# Fitting a minibinder to charged and greasy ground

How do you cover a surface where carboxylates sit beside hydrophobic side chains? Burying a charge strips away its water, so a binder must offer it a partner while still fitting the greasy groups next door. That is the problem posed by our target, the B5 domain of the probable phenylalanine-tRNA ligase beta subunit from Encephalitozoon cuniculi.

Here is the target: MHNRSYVMGLGEINRSLGLDLSLSAAKSYMERMMHSVDTIDESTLRVRVHDIRSDVLHKCDLIEDIAIAHGFNNFRR

And here is our starting minibinder, 81 residues long: SNEAVVDRLQEIVRPYRKNLGAKIMLRLLSKWKAAKARGTGSKINRQRINMLRPKIHLAVYLLPAEIRERFMEALKFLKPQ

Here is the predicted structure of the unmutated complex.
């Protein structure tokens, strides 16, 4: 049995990636990676991982997803 | 074989393992190998392999520029499940 919902802080995301994303940008990147995302408060997201994303097992996989989405977005100017 | 292709992809990236983008790619390639080693008999494991492929393609944009083209050329030989 594995966790399919994660609470993610904007601070932890930005510190992990060395970025300065807004909450809305982080939410958007998560959604681009097929996740359903709710805003809990001004600095916190709840990320729900769909069963099709069976490669996501830990919070670090979601940080990885944001990094990938952010990198792709910056190459597409 | 796809396993040989992934070994080649890891070889291209491994010298840059301190770079964040390269670390992410190496982690993706390791997950791919772990999922392939479990076999394709399970629907969930096939889903894992299938979801890793597009992430690997997107993560190319995170790689150091000096290896990106060589990585993409090798990646062409990674065939779908």

Every structure and outcome you will meet is a computational prediction, and none comes from an assay.

The binder's helices 2 and 3 face the target's acidic Asp55, Asp61, Glu64 and Asp65, its hydrophobic Ile68, Phe72 and Phe75, and its loop around Ser54. Mutations are always in the binder. Each trial is compared with the working design, the best so far, which changes only when predicted binding improves.

## Met25Ala

Met25, in helix 2, has no steady contact with the target. The flag on Met25Ala is a large predicted affinity gain, and we carry it forward.

Alanine makes no steady contact either, and binder Ala59 loses touch with target Ile68. The contacts don't explain this gain, though alanine may help by favoring the helix.

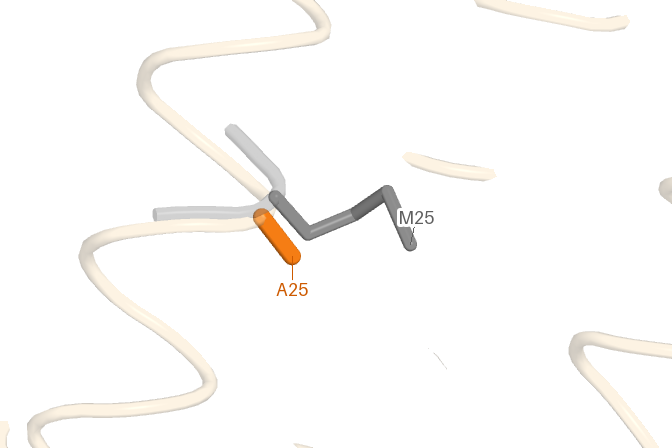
Met25Ala, with no target residue near enough to draw; close-ups show old side chains in gray, new ones in orange and target residues in blue. In every panel, a dashed line is a polar contact in that particular model; the discussion ignores those that don't recur across predictions.

## Lys31Val

Lys31, also in helix 2, forms salt bridges with target Asp61 and Glu64. It seems that Lys31Val is strongly unfavorable to predicted binding.

No reliable bound arrangement emerges. Valine is short and uncharged, so those carboxylates presumably lose an important partner.

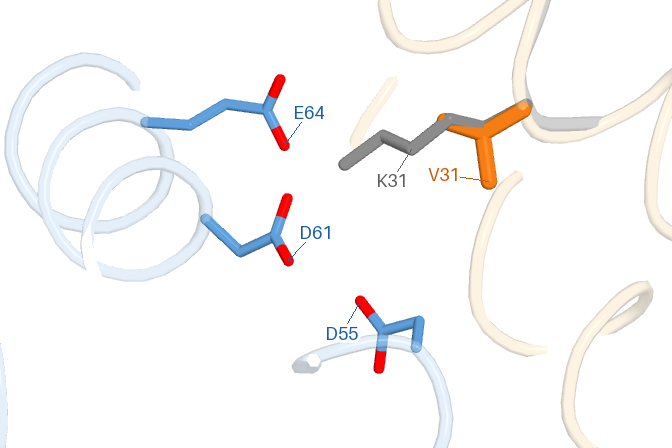
Lys31Val, laid onto the earlier pose, with target Asp55, Asp61 and Glu64.

## Leu20Ala + Ile44Glu

Leu20 in helix 2 touches target Leu17, while Ile44 in helix 3 hydrogen-bonds through its backbone to target Ser54. We try Leu20Ala + Ile44Glu, and modelled binding drops sharply.

Ala20 has no lasting contact, and Glu44 only grazes Ser54. Binder Ile24 and Leu62 also come away from target Glu64 and Ala67, respectively. The interface seems to loosen, but we cannot assign that to either mutation.

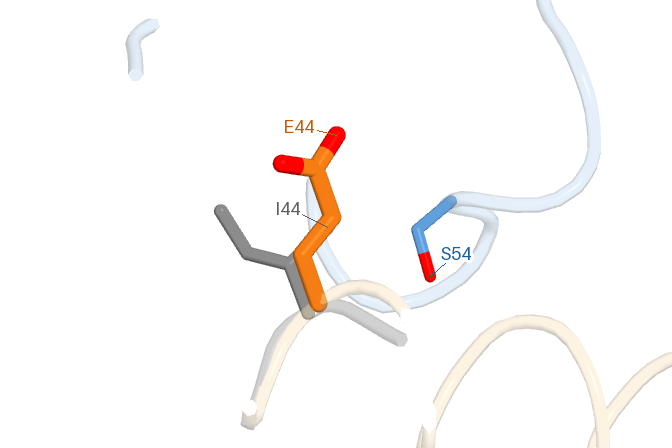
Ile44Glu beside target Ser54.

## Ile44Glu + Pro54Trp

We again have Ile44's backbone bond to target Ser54, while Pro54, in helix 3, makes no steady contact. The flag on Ile44Glu + Pro54Trp is a predicted affinity gain, so both join the working design.

Glu44 keeps the backbone bond. Trp54 lies against target Met33, Met34 and Arg53, and binder Leu58 now reaches Met33 too. A broad aromatic ring suits methionines and the flat face of arginine, and removing proline may steady the helix. That is plausible, although the tryptophan is never tested alone.

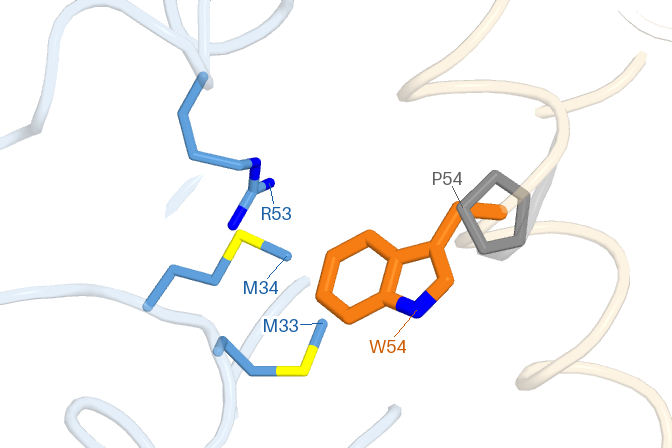
Pro54Trp with target Met33, Met34 and Arg53.

## Leu52Met + Lys55Met

In helix 3, Leu52 rests on target Asp55. Binder Lys55 bridges to the target's Asp55, Glu64 and Asp65, leans on its Glu64 and Ile68, and sits near its like-charged Arg53. In the working design, Leu52Met + Lys55Met seems strongly unfavorable to predicted binding.

The model cannot place this variant with confidence. Methionine offers much of lysine's length without its charge, which makes the lost salt bridges the likelier culprit.

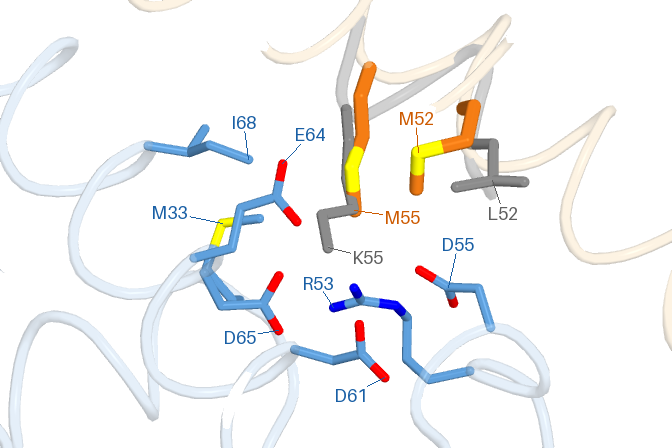
Leu52Met + Lys55Met with target residues including Asp55, Glu64 and Asp65.

## Leu28Val + Lys55Ile

Leu28 in helix 2 lies against target Glu64, and Lys55 holds the acidic cluster we just saw. With Leu28Val + Lys55Ile, binding falls steeply, per the model.

The binder shifts: Val28 merely brushes target Ile68, and Ile55 meets target Met33. Binder Lys31 trades target Glu64 for Asp55, and the backbone bonds to target Ser54 disappear. Perhaps the charges must find new partners once the lysine is gone.

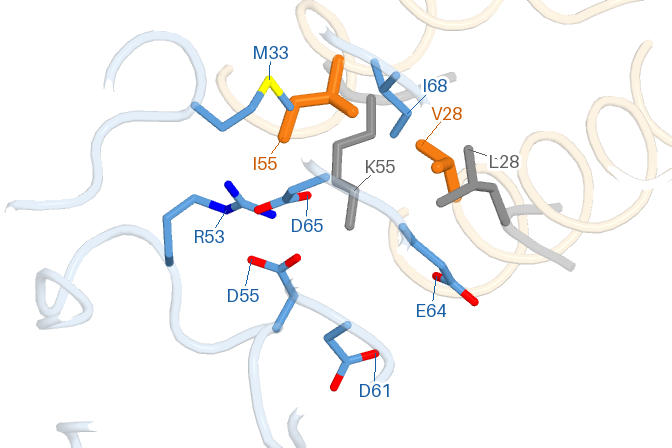
Leu28Val + Lys55Ile with target residues including Met33, Asp55, Glu64 and Ile68.

## Ile24Tyr

Ile24, in helix 2, nestles against target Ile68. Ile24Tyr is flagged as a large predicted affinity loss.

Tyrosine touches target Leu17, Glu64 and Ala67 instead. Meanwhile, binder Glu44 loses its bond to target Ser54, and binder Leu62 leaves target Gly71. The ring is probably too bulky here, finding new neighbors at the expense of the wider fit.

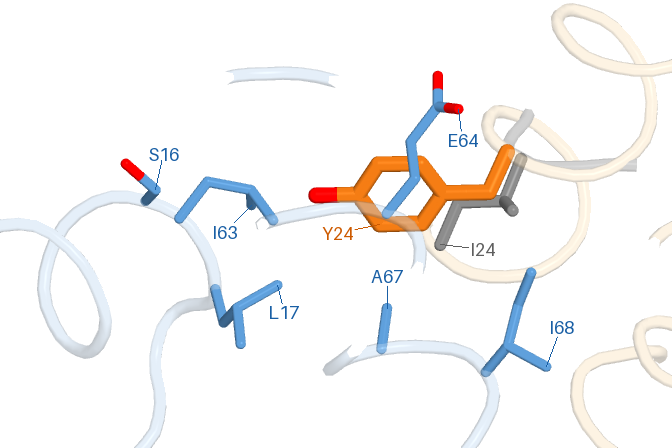
Ile24Tyr with target residues including Leu17, Glu64, Ala67 and Ile68.

## Ile24Val

We start from the same contact between binder Ile24 and target Ile68. Ile24Val seems inconsequential for predicted binding, so isoleucine stays.

Valine still reaches Ile68. A compact, branched hydrophobe is apparently enough.

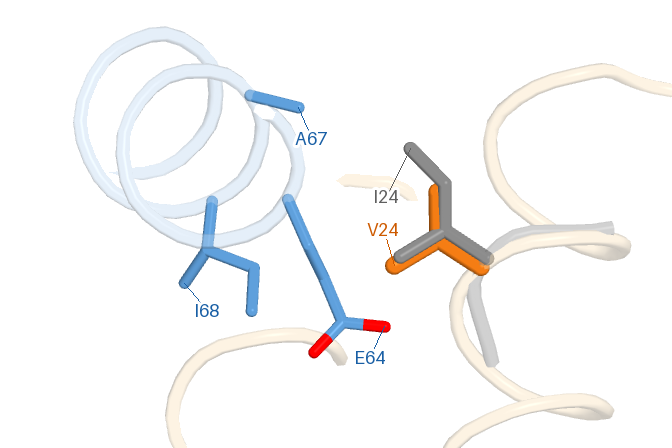
Ile24Val with target Glu64, Ala67 and Ile68.

## Leu20Ala + Arg48Thr

By now Leu20 only skims target Leu17. Arg48, in helix 3, touches target Ser54 and Asp55, and hydrogen-bonds to Ser54 through both backbone and side chain. We try Leu20Ala + Arg48Thr; modelled binding rises, and both are carried forward.

Ala20 makes no steady contact. Thr48 keeps the backbone bond and the Asp55 contact, while its side chain bonds to Ser54 itself, where arginine reached that residue's backbone. A short hydroxyl may suit this loop with less flexibility to lose, though the credit belongs to the pair.

Notice that the working design now holds both Ala20 and Glu44, which fared badly together earlier. Their effect evidently depends on their company.

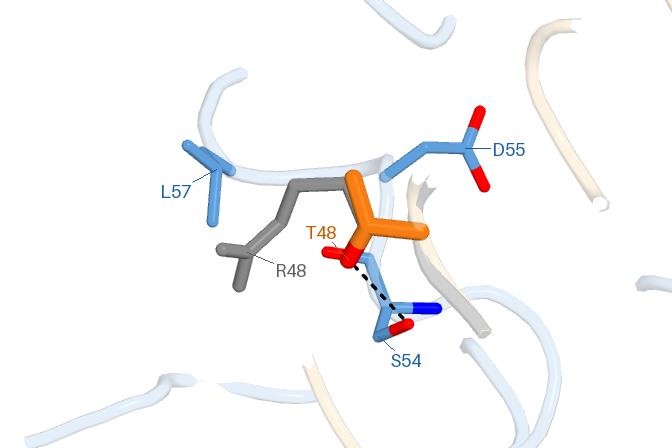
Arg48Thr with target Ser54, Asp55 and Leu57.

## Lys55Asp + Leu62Ile

Binder Lys55 pairs with the target's Asp55, Glu64 and Asp65, while Leu62 in helix 3 covers target Ile68 and Gly71. The flag on Lys55Asp + Leu62Ile is a large predicted affinity loss.

No dependable pose is found. An aspartate among carboxylates should turn attraction into repulsion, which could mask any effect of Ile62.

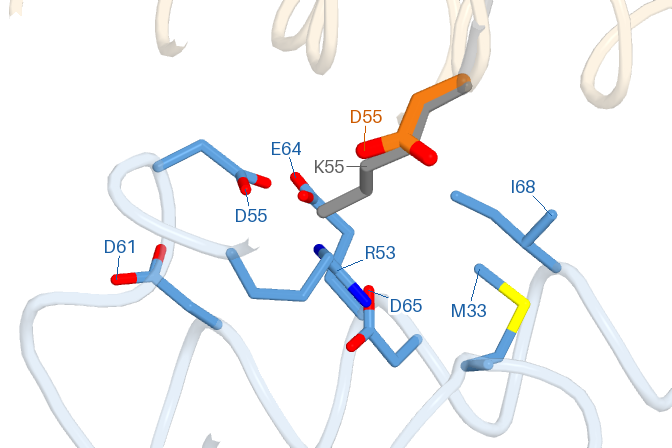
Lys55Asp, laid onto the earlier pose, with target residues including Asp55, Glu64 and Asp65.

## Lys55Tyr + Tyr61Leu

Lys55 has those same salt bridges, and Tyr61 in helix 3 lies against target Phe72 and Phe75. It seems that Lys55Tyr + Tyr61Leu is very unfavorable to predicted binding.

Again the binder's placement is uncertain. Tyrosine cannot supply lysine's charge, and leucine gives up aromatic packing; either could matter.

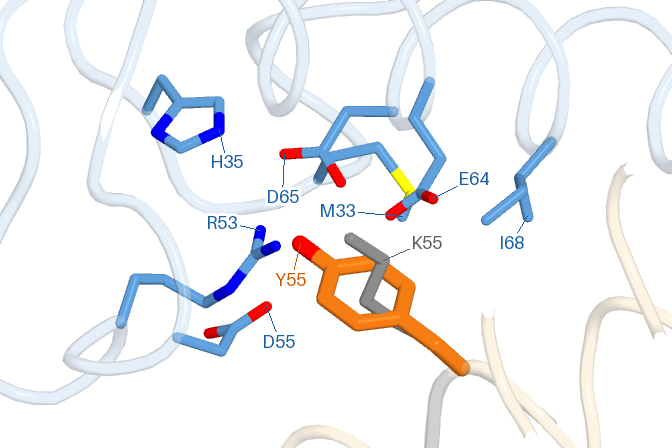
Lys55Tyr, laid onto the earlier pose, with target residues including Asp55, Glu64, Asp65 and Ile68.

## Leu28Phe + Arg68His

Leu28 touches target Glu64, and binder Arg68, in helix 4, rests on target Phe75. We try Leu28Phe + Arg68His, and modelled binding drops a long way.

Phe28 contacts target Glu64 and Ile68, and His68 stays on Phe75. But binder Ile24 loses Ile68, and Lys55 loses its salt bridge to Glu64. The larger ring may crowd out its neighbors, although histidine could contribute.

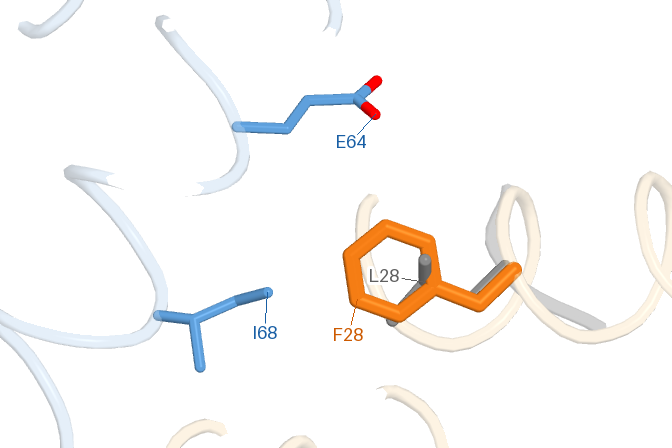
Leu28Phe with target Glu64 and Ile68.

## Gln47Met

Gln47, in helix 3, hydrogen-bonds to target Ser54 and to the backbone of target Asp51 and Ile52, and also leans on Ile52. Gln47Met is flagged as making little difference to predicted affinity, and glutamine remains.

Methionine keeps only the Ile52 packing. Those hydrogen bonds may be worth little more than the bonds to water they replace.

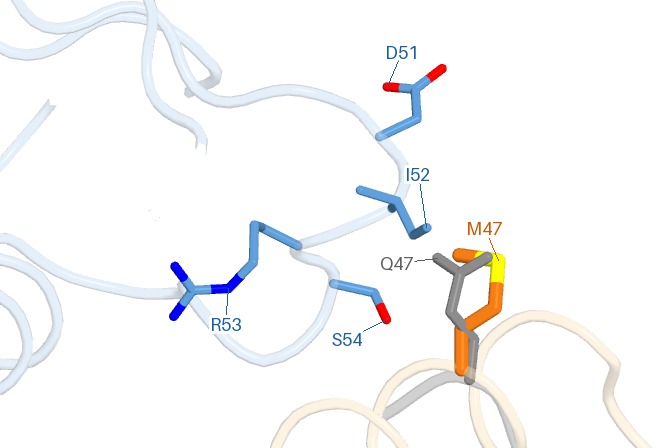
Gln47Met with target Asp51, Ile52, Arg53 and Ser54.

## Glu44Arg + Thr48Arg

Glu44 and Thr48 both hydrogen-bond to target Ser54, and Thr48 touches target Asp55. Glu44Arg + Thr48Arg seems unfavorable to predicted binding.

Both arginines keep the backbone bonds and lie against Ser54. Binder Gln47 loses its bonds to the target backbone, but we just saw those go at no apparent cost. The contacts offer no clear explanation, though two long cations close together may fit this loop poorly.

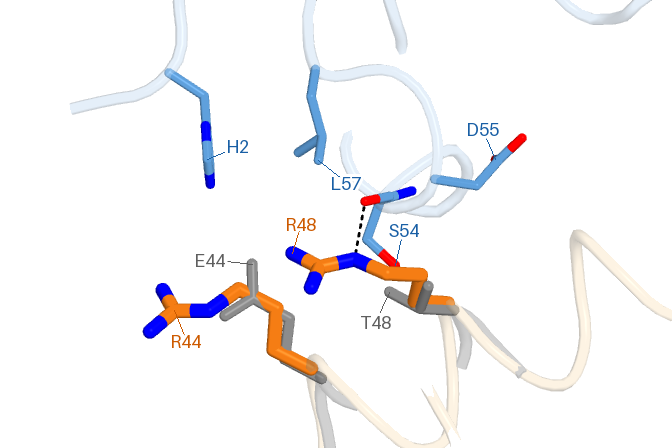
Glu44Arg + Thr48Arg with target His2, Ser54, Asp55 and Leu57.

## Leu58Ile

Leu58, in helix 3, sits against target Met33 and Ile68. With Leu58Ile, binding holds steady, per the model, and we keep leucine.

Isoleucine retains both contacts and adds target Phe72. This patch seems to accept either shape, and the added contact brings no evident benefit.

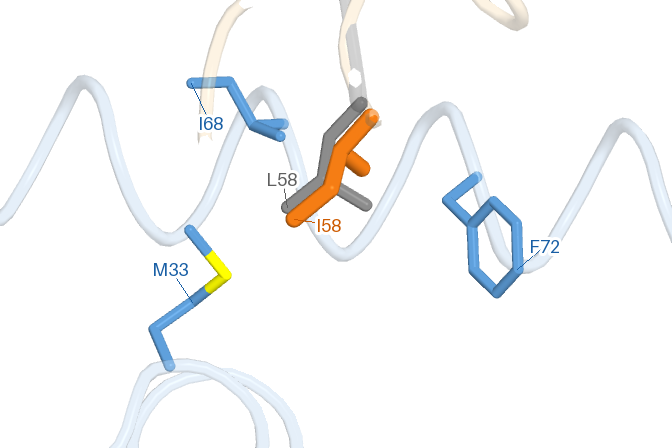
Leu58Ile with target Met33, Ile68 and Phe72.

## Leu28Asp + Glu44His

Leu28 rests on target Glu64, and Glu44's backbone bonds to target Ser54. The flag on Leu28Asp + Glu44His is a large predicted affinity loss.

Asp28 puts a negative charge beside Glu64, and His44 scarcely reaches Ser54. Repulsion and the lost hydrogen bond are both plausible causes.

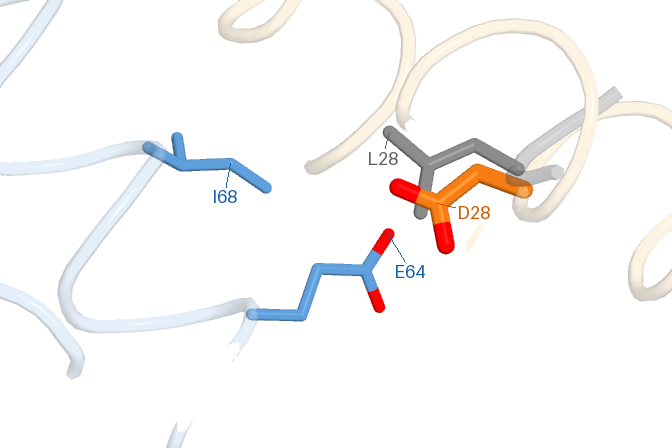
Leu28Asp with target Glu64 and Ile68.

## Lys31Asn + Lys55Ile

Between them, these binder lysines pair with the target's Asp55, Asp61, Glu64 and Asp65. It seems that Lys31Asn + Lys55Ile is strongly unfavorable to predicted binding.

The model settles on no convincing complex. Neither replacement is charged, so the acidic cluster is probably left short of partners.

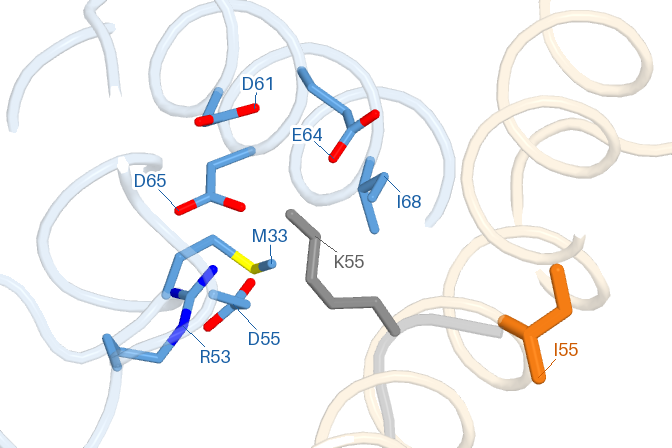
Lys55Ile, laid onto the earlier pose, with target residues including Asp55, Asp61, Glu64 and Asp65.

## The final design

Our best design carries Leu20Ala + Met25Ala + Ile44Glu + Arg48Thr + Pro54Trp. It is predicted to bind far better than the start, with a confidently modelled interface.

Here is its sequence: SNEAVVDRLQEIVRPYRKNAGAKIALRLLSKWKAAKARGTGSKENRQTINMLRWKIHLAVYLLPAEIRERFMEALKFLKPQ

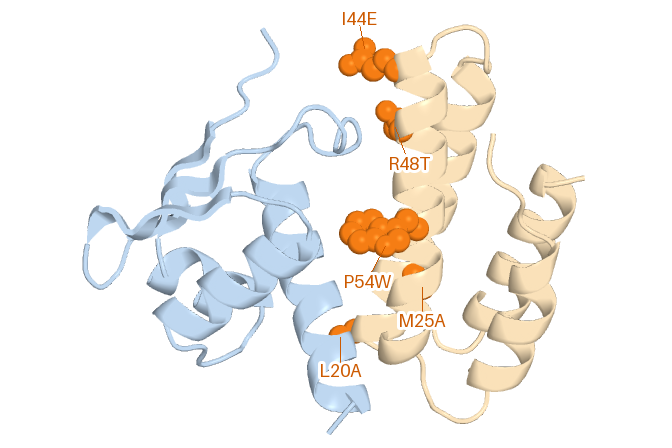
The final complex, with the target pale blue, the binder pale orange and side chains that differ from the start as orange spheres.

## What this target wants

Above all, the predictions favor long, positive side chains facing the target's acidic cluster. Binder Lys31 has the most direct evidence. Every variant lacking Lys55 also fares far worse, though each carries a second mutation. Binder Arg27 joins these salt bridges but is untested.

Around the charges, they favor fitted hydrophobes on the binder: isoleucine or valine at 24, leucine at 28, and leucine or isoleucine at 58. Binder Trp54 covers the target's methionines, while Tyr61, Leu62 and Arg68 cover its patch around Ile68, Phe72 and Phe75, though none of these is probed alone.

At the target's Ser54 loop, the favored combination is binder Glu44 and Thr48 with their backbone bonds intact, while position 47 accepts glutamine or methionine. Away from the contacts, alanine is preferred to methionine at binder position 25.

The predictions argue against removing either lysine's charge, placing acids opposite the cluster, putting a bulky ring at 24 and perhaps 28, and pairing arginines at 44 and 48. On this target, extra contacts seem to help only when the salt bridges and loop bonds survive them.